# Substitutions in a nanobody directed at MoeA

A surface that mixes opposite charges with nonpolar patches poses an awkward problem: a binder must cover the greasy parts without stranding a charged group away from water or a partner. This site on the molybdopterin molybdenumtransferase MoeA, from a Planctomycetales bacterium, was such a surface, and the binder was a 122-residue nanobody. All structures and outcomes described here came from computation, not from experiment.

Target sequence: MTHDQAKRLFRKAVECLVDEGGPVKERLLIAYASQLSRIAPSELPPKMVSGFDGFQVKLGQDEVVGDRGNAAAEIAKMSDAEASDIARAVFAMFCDLHDIE

Starting nanobody: QVQLVESGGGLVQAGGSLRLSCAASGRNLNFEFVGWFRQAPGKERDIVAAIIDDDGTIYYADSVKGRFTISRDNAKNTVYLQMNSLKPEDTAVYYCNAVSENPGSGRPRYSWGQGTQVTVSS

Computed backbone of the complex, before any changes:
Amino acid sequence: MTHDQAKRLFRKAVECLVDEGGPVKERLLIAYASQLSRIAPSELPPKMVSGFDGFQVKLGQDEVVGDRGNAAAEIAKMSDAEASDIARAVFAMFCDLHDIE
Amino acid sequence: QVQLVESGGGLVQAGGSLRLSCAASGRNLNFEFVGWFRQAPGKERDIVAAIIDDDGTIYYADSVKGRFTISRDNAKNTVYLQMNSLKPEDTAVYYCNAVSENPGSGRPRYSWGQGTQVTVSS
């Protein structure tokens, strides 16, 4: 209804991405594995679902048969620039979900 | 506050085994994520294995599948990495990482250990 759980998980993920703790690929993996992987698409506004699904597929999530175990392998293949682009996409989704322009 | 201490590293011949431990100290901890990372000389730190506490999913990097096993003993607040069939390319400093939630604010807390050296000789 108010998307409160998705909002909390996105906030926690963004906090991981902006906090000092290591290279961007490590921060992205931890943010995804600890927070974003827990979001069901049904917890998002309908307009965000397609974008979120695309994000999960890029991180190796097989949405039909479901297994979140490959995100580390997919992130390891990325350049730092690619991981930064994904981190920016996470922030953009956070802003959309919280109505922040 | 959470403190993580790694132990169990050392020098071992190729084909050998080591068991790393990561002991968490502090108040009772509900980890949303615990993982092992490693950093070889001149390389970036990379993930090795993790337990995702949401549904208990266990991840392994492709390079260690079938050789390494991650496990957790909740009573001791300790995470283990059993490393078998070790290879020279496994030589690295191994770090433990955990994500927990601050009870008051709900903000995530990201903790790293100081690392333990593993050296695999040919």

In the starting model, binder E32 formed salt bridges with target K12 and R38, while binder E101, R107 and R45 paired with target K12, E15 and E26, respectively. Binder F33 and Y110 covered nonpolar surface around target I30. Each trial was built on and compared with the best design so far, called the reference.

## Trial 1: E101T

With the starting design as the baseline, E101T left predicted affinity about the same. In CDR3, glutamate had formed a salt bridge with target K12, whereas threonine only grazed target K12 and Q35. That bridge seemed dispensable, perhaps because binder E32 also paired with the lysine. The substitution was not kept.

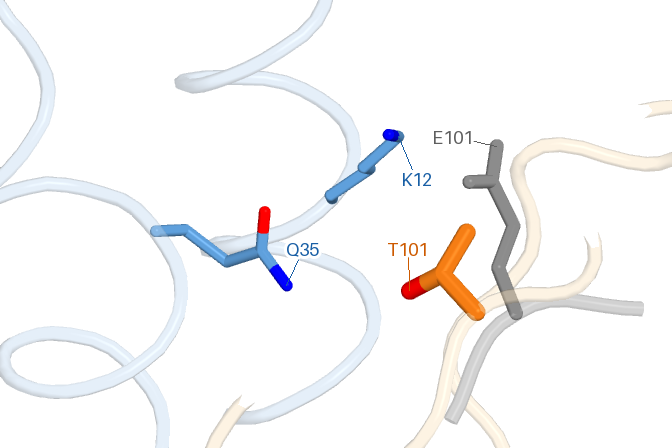
E101T, with the old side chain in gray, the new one in orange, and target K12 and Q35 in blue. Here and below, any dashes link polar atoms that lie close in one sampled model; the text follows the consensus of the predictions, so the two can differ.

## Trial 2: Y59R and G106E

With Y59R and G106E on the binder, predicted binding went down. Y59 in CDR2 had rested against target G69 and A72, and G106 in CDR3 had brushed target R11 and K12. The variant could not be placed reliably, so its contacts offered no explanation, and it was dropped.

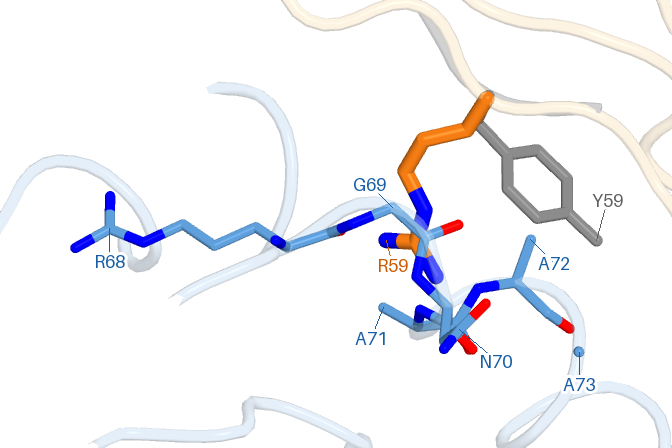
Y59R laid onto the reference pose, with target R68 through A73.

## Trial 3: F33Y and Y110W

The pair F33Y and Y110W was computed to be unfavorable. F33 in CDR1 had lain against target I30, A33 and S34. Y110 in CDR3 had touched target C16 and I30 and hydrogen-bonded to the backbone of target K12. No dependable pose emerged. Added bulk may have crowded this patch, but neither substitution could be singled out, and the reference stood.

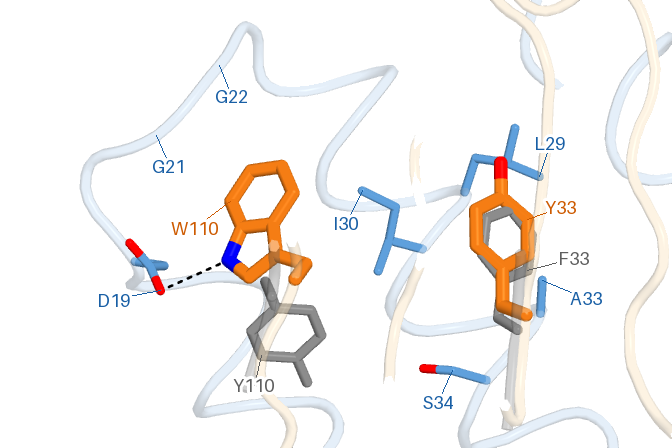
Y110W and F33Y, with target residues including D19, I30, A33 and S34.

## Trial 4: E32Y

E32Y appeared to impair modelled binding. This CDR1 glutamate had bridged target K12 and R38 and hydrogen-bonded to target Q35. The rejected variant's pose was uncertain, but losing a negative charge between basic side chains was a plausible cause.

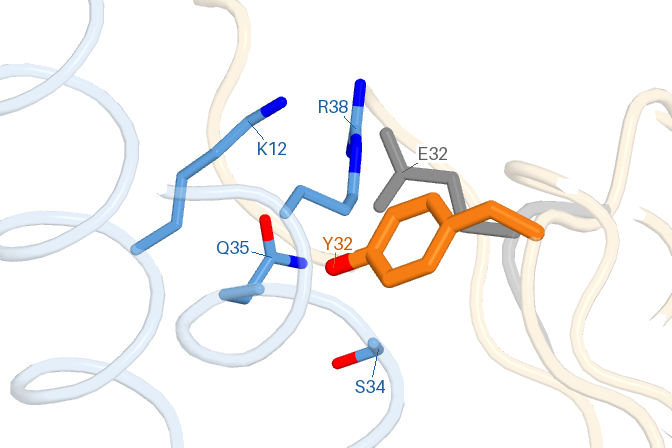
E32Y laid onto the reference pose, with target K12, S34, Q35 and R38.

## Trial 5: P108T and Y110R

P108T and Y110R gave a far better predicted binder. In CDR3, proline had leaned on target K12 and E15; threonine hydrogen-bonded to that glutamate through both side chain and backbone. R110 exchanged tyrosine's bond to target K12 for hydrogen bonds to the backbone of target C16, D19, E20 and G21, despite lying near the like charge of target R27. Its own backbone also bonded to target D19.

The pose shifted, giving binder R109 a salt bridge with target D19 and moving binder E44 away from the like-charged target D80. Binder F33 and F37 lost their packing against target I30 and E26, respectively. The gain could not be assigned to either substitution, and both entered the new reference.

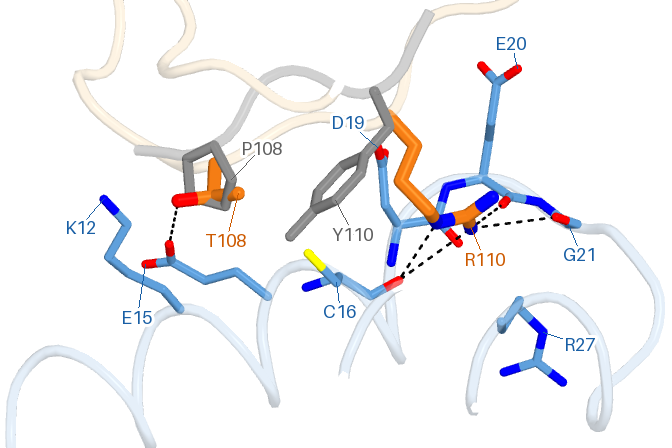
Y110R and P108T, with target K12, E15, C16, D19, E20, G21 and R27.

## Trial 6: Y59W and T108A

Against this new baseline, Y59W and T108A lowered predicted affinity. Y59 no longer had a steady partner, whereas tryptophan reached target A72 and bonded to the backbone of target G69. Alanine touched target K12 and kept the backbone bond to target E15, but lacked threonine's hydroxyl bond. Binder R109 also lost its bridge to target D19. These losses may have outweighed the new contacts, and the pair was discarded.

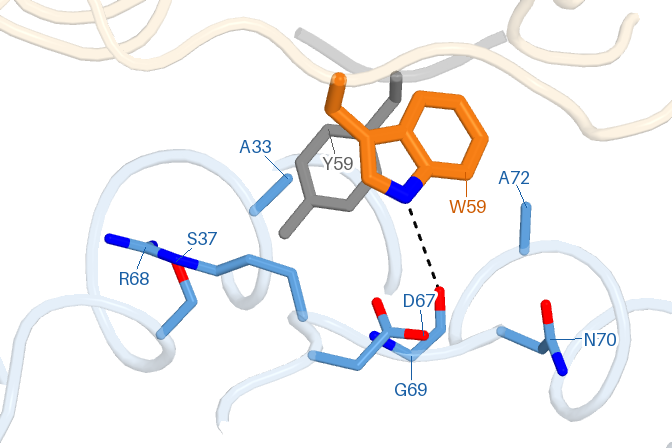
Y59W, with target residues including R68, G69 and A72.

## Trial 7: L29S and T108V

With L29S and T108V on the binder, predicted binding went up. Binder position 29, in CDR1, made no steady contact before or after. Valine, shaped like threonine but nonpolar, packed against target K12 and E15 and kept the backbone bond to the latter. Binder V99 and R110 gained contact with target C16, and the G106 backbone bonded to target R11.

The hydroxyl was evidently not essential. Valine may have suited the hydrocarbon stems of lysine and glutamate, although an indirect effect of L29S remained possible. Both substitutions were carried forward.

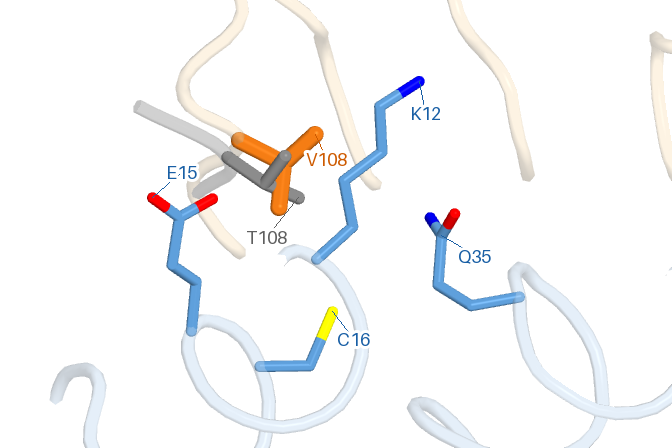
T108V, with target K12, E15, C16 and Q35.

## Trial 8: D54N and E101I

D54N with E101I was predicted to be strongly unfavorable. D54 in CDR2 had formed a salt bridge with target R38, as had E101 with target K12. With both charges removed, the variant found no reliable pose and was dropped. The earlier tolerance of E101T cast suspicion on D54N, without clearing isoleucine.

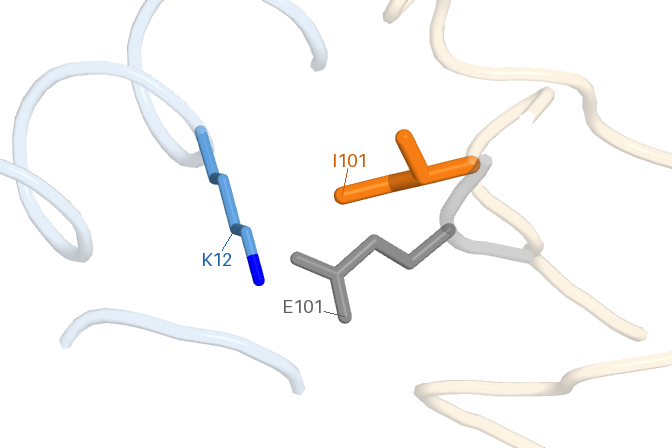
E101I, with target K12.

## Trial 9: R109S and R110F

R109S and R110F appeared to impair modelled binding severely. Serine gave up the salt bridges from R109 to target D19 and E20. Phenylalanine still touched target C16, D19 and I30, but made none of the hydrogen bonds of R110. Stripping these polar partners from the target's acidic loop all at once was probably costly. Neither substitution was kept.

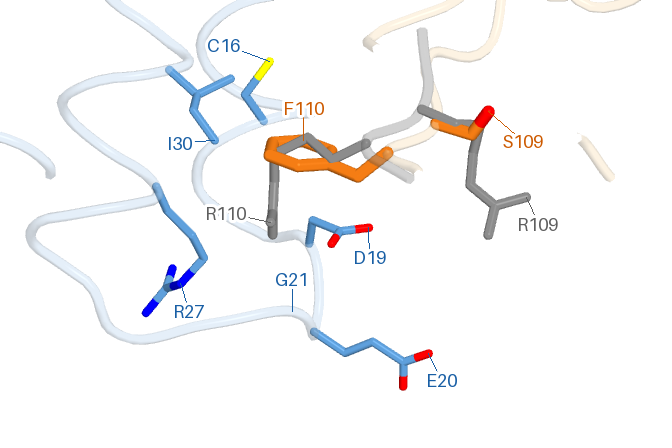
R110F and R109S, with target C16, D19, E20, G21, R27 and I30.

## Trial 10: T57V and G106L

T57V and G106L made a worse predicted binder. Position 57 in CDR2 only skimmed target R68 either way, and leucine preserved glycine's backbone bond to target R11. Binder F33 even regained target I30. The contacts did not explain the decline, and the reference was retained.

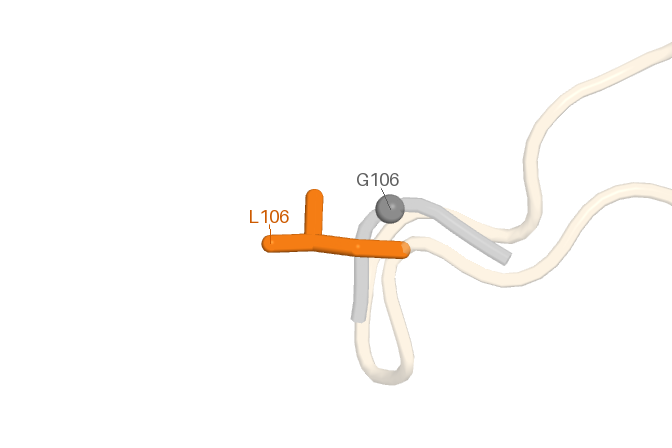
G106L, with no target residue close enough to be drawn.

## Trial 11: E32Y

Repeated on the current reference, E32Y sharply lowered predicted affinity. Tyrosine lay against target K12, but the salt bridges to target K12 and R38 and the hydrogen bond to target Q35 were gone. Binder V99, R107 and R109 lost contacts too. Aromatic packing seemed a poor replacement for the carboxylate, so glutamate stayed.

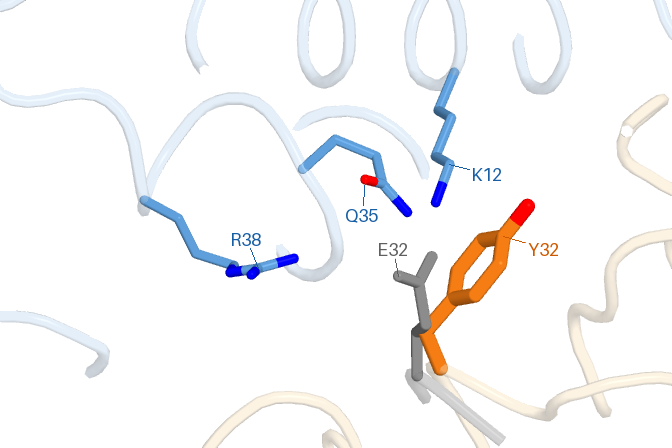
E32Y, with target K12, Q35 and R38.

## Trial 12: G106V and V108D

With G106V and V108D on the binder, predicted binding fell steeply. The G106 backbone had bonded to target R11, and V108 had sat against target K12 and E15. The discarded variant had no trustworthy pose. Aspartate might have been repelled by target E15, or valine might have strained the loop where glycine had been.

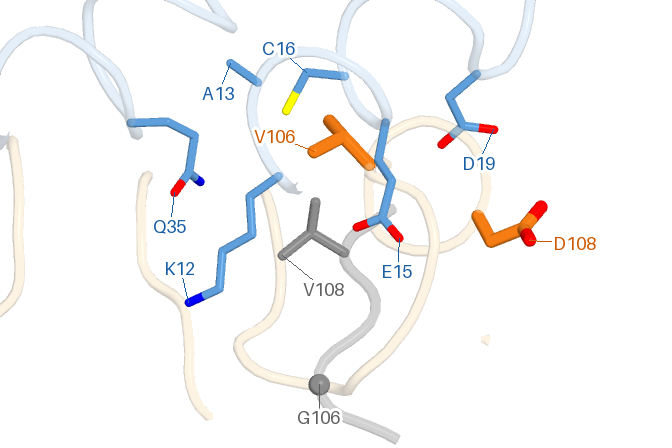
G106V and V108D laid onto the reference pose, with target residues including K12, E15 and D19.

## Trial 13: I52N and R110P

I52N with R110P had essentially no computed effect. In CDR2, isoleucine had grazed target A33 and R68, whereas asparagine hydrogen-bonded to that alanine's backbone. Proline kept contact with target C16 and D19, shedding both arginine's hydrogen bonds and its charge near target R27. Either those bonds brought little net benefit or I52N compensated. The reference did not change.

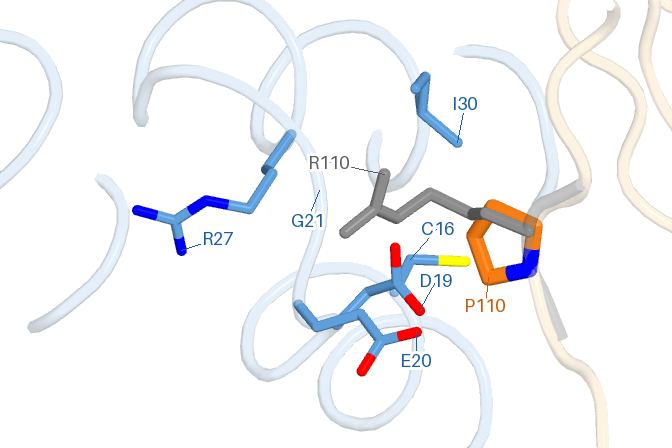
R110P, with target C16, D19, E20, G21, R27 and I30.

## Trial 14: D54N and V108G

D54N and V108G appeared to weaken modelled binding greatly. They removed the charge facing target R38 and the side chain lying on target K12 and E15, and no reliable pose remained. This was another rejected pair containing D54N, though glycine's flexibility and lost packing could also have been responsible.

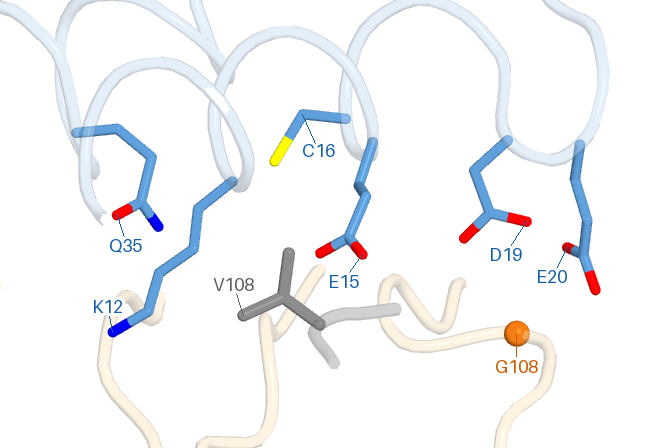
V108G laid onto the reference pose, with target residues including K12, E15 and C16.

## Trial 15: E32D and F33S

E32D and F33S produced a far worse predicted binder. Aspartate kept the charge but had less reach toward target K12 and R38, while serine removed the ring covering target A33 and S34. With the pose unresolved, either explanation remained tentative, and both substitutions were dropped.

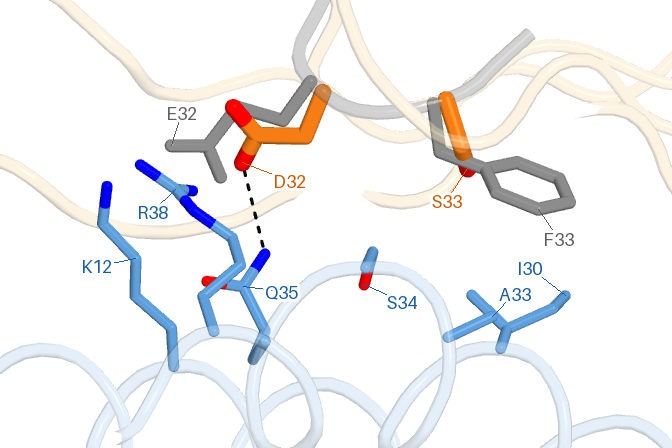
E32D and F33S, with target K12, I30, A33, S34, Q35 and R38.

## Trial 16: E32M

Relative to the reference, E32M lowered predicted affinity. Methionine touched target K12 and bonded through its backbone to target R38, but could not reproduce glutamate's salt bridges. Binder V99 lost target C16, and R109 lost its bridge to target D19. Because methionine is similar in size, the result suggested that the carboxylate itself mattered. Glutamate was retained.

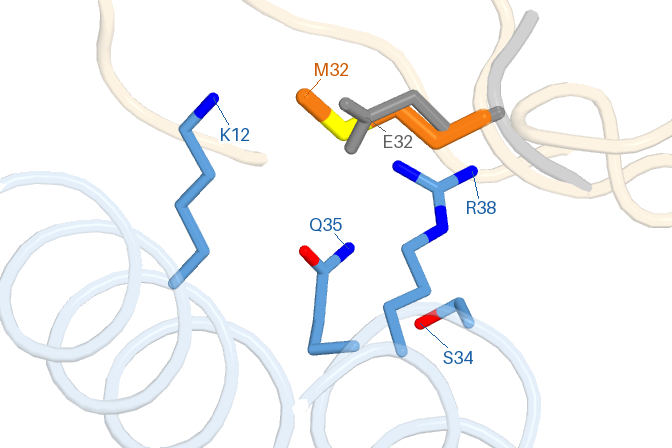
E32M, with target K12, S34, Q35 and R38.

## Trial 17: R110I

With R110I on the binder, predicted binding rose. Isoleucine kept the packing against target C16, D19 and I30 and the bond from its own backbone to that aspartate. Arginine's hydrogen bonds to the target backbone disappeared, as did the contact of binder V99 with target S34. Removing a partly enclosed positive charge near target R27 may have more than repaid those losses. This variant became the reference.

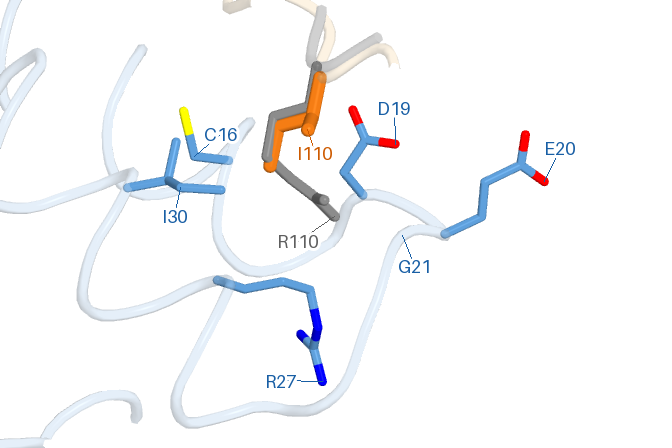
R110I, with target C16, D19, E20, G21, R27 and I30.

## Trial 18: I52W

I52W was computed to be unfavorable. Isoleucine had scarcely reached target A33, whereas tryptophan lay against target R38 and R68 and bonded to the backbone of target S34. Binder D55 also gained a bridge to target R38. However, binder I47 lost target L29, V99 lost target C16, and I110 lost its backbone bond to target D19. The large ring may have won local contacts by unseating others, and it was not kept.

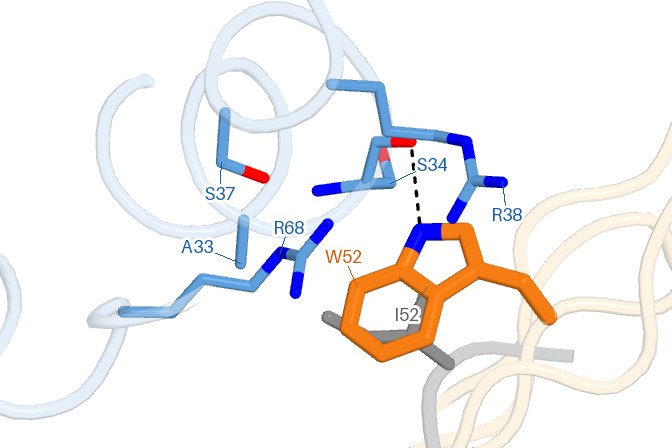
I52W, with target A33, S34, S37, R38 and R68.

## The resulting design

The best design came from trial 17. It carried L29S, P108V and Y110I relative to the start and was predicted to bind far better, with a confidently modelled interface.

Final nanobody: QVQLVESGGGLVQAGGSLRLSCAASGRNSNFEFVGWFRQAPGKERDIVAAIIDDDGTIYYADSVKGRFTISRDNAKNTVYLQMNSLKPEDTAVYYCNAVSENPGSGRVRISWGQGTQVTVSS

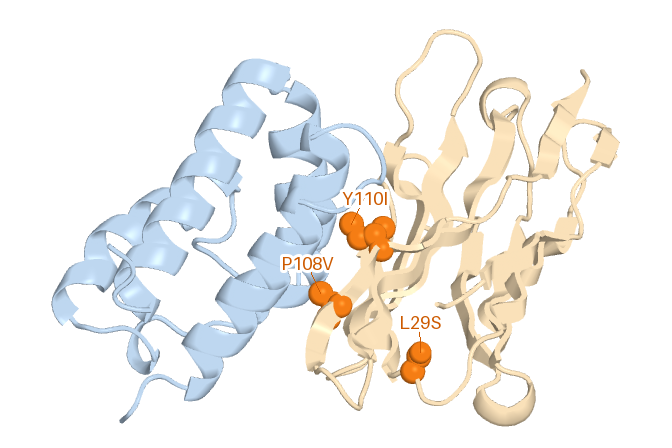
The final complex, with the target in pale blue, the binder in pale orange and side chains that differ from the start as orange spheres.

## What this target wants from a binder

The predictions favored glutamate at binder position 32, between target K12 and R38; every variant replacing it fared worse. They also supported binder D54 facing target R38, R109 facing target D19 and E20, and F33 covering target A33 and S34, although that evidence came only from paired substitutions. Binder E101 seemed less important. In the framework, E44 and R45 paired with target K25 and E26, while F37, I47 and W112 covered the patch around target L29 and I30; none of these was varied.

In CDR3, the predictions favored branched nonpolar side chains alongside backbone hydrogen bonds: valine at 108 against target K12 and E15, and isoleucine at 110 against target C16, D19 and I30. They disfavored tryptophan at binder position 52 and, within pairs, replacing Y59 or G106 or putting alanine, glycine or aspartate at 108. Overall, they favored matched charges and a close fit over bulk that added new contacts at the expense of existing ones.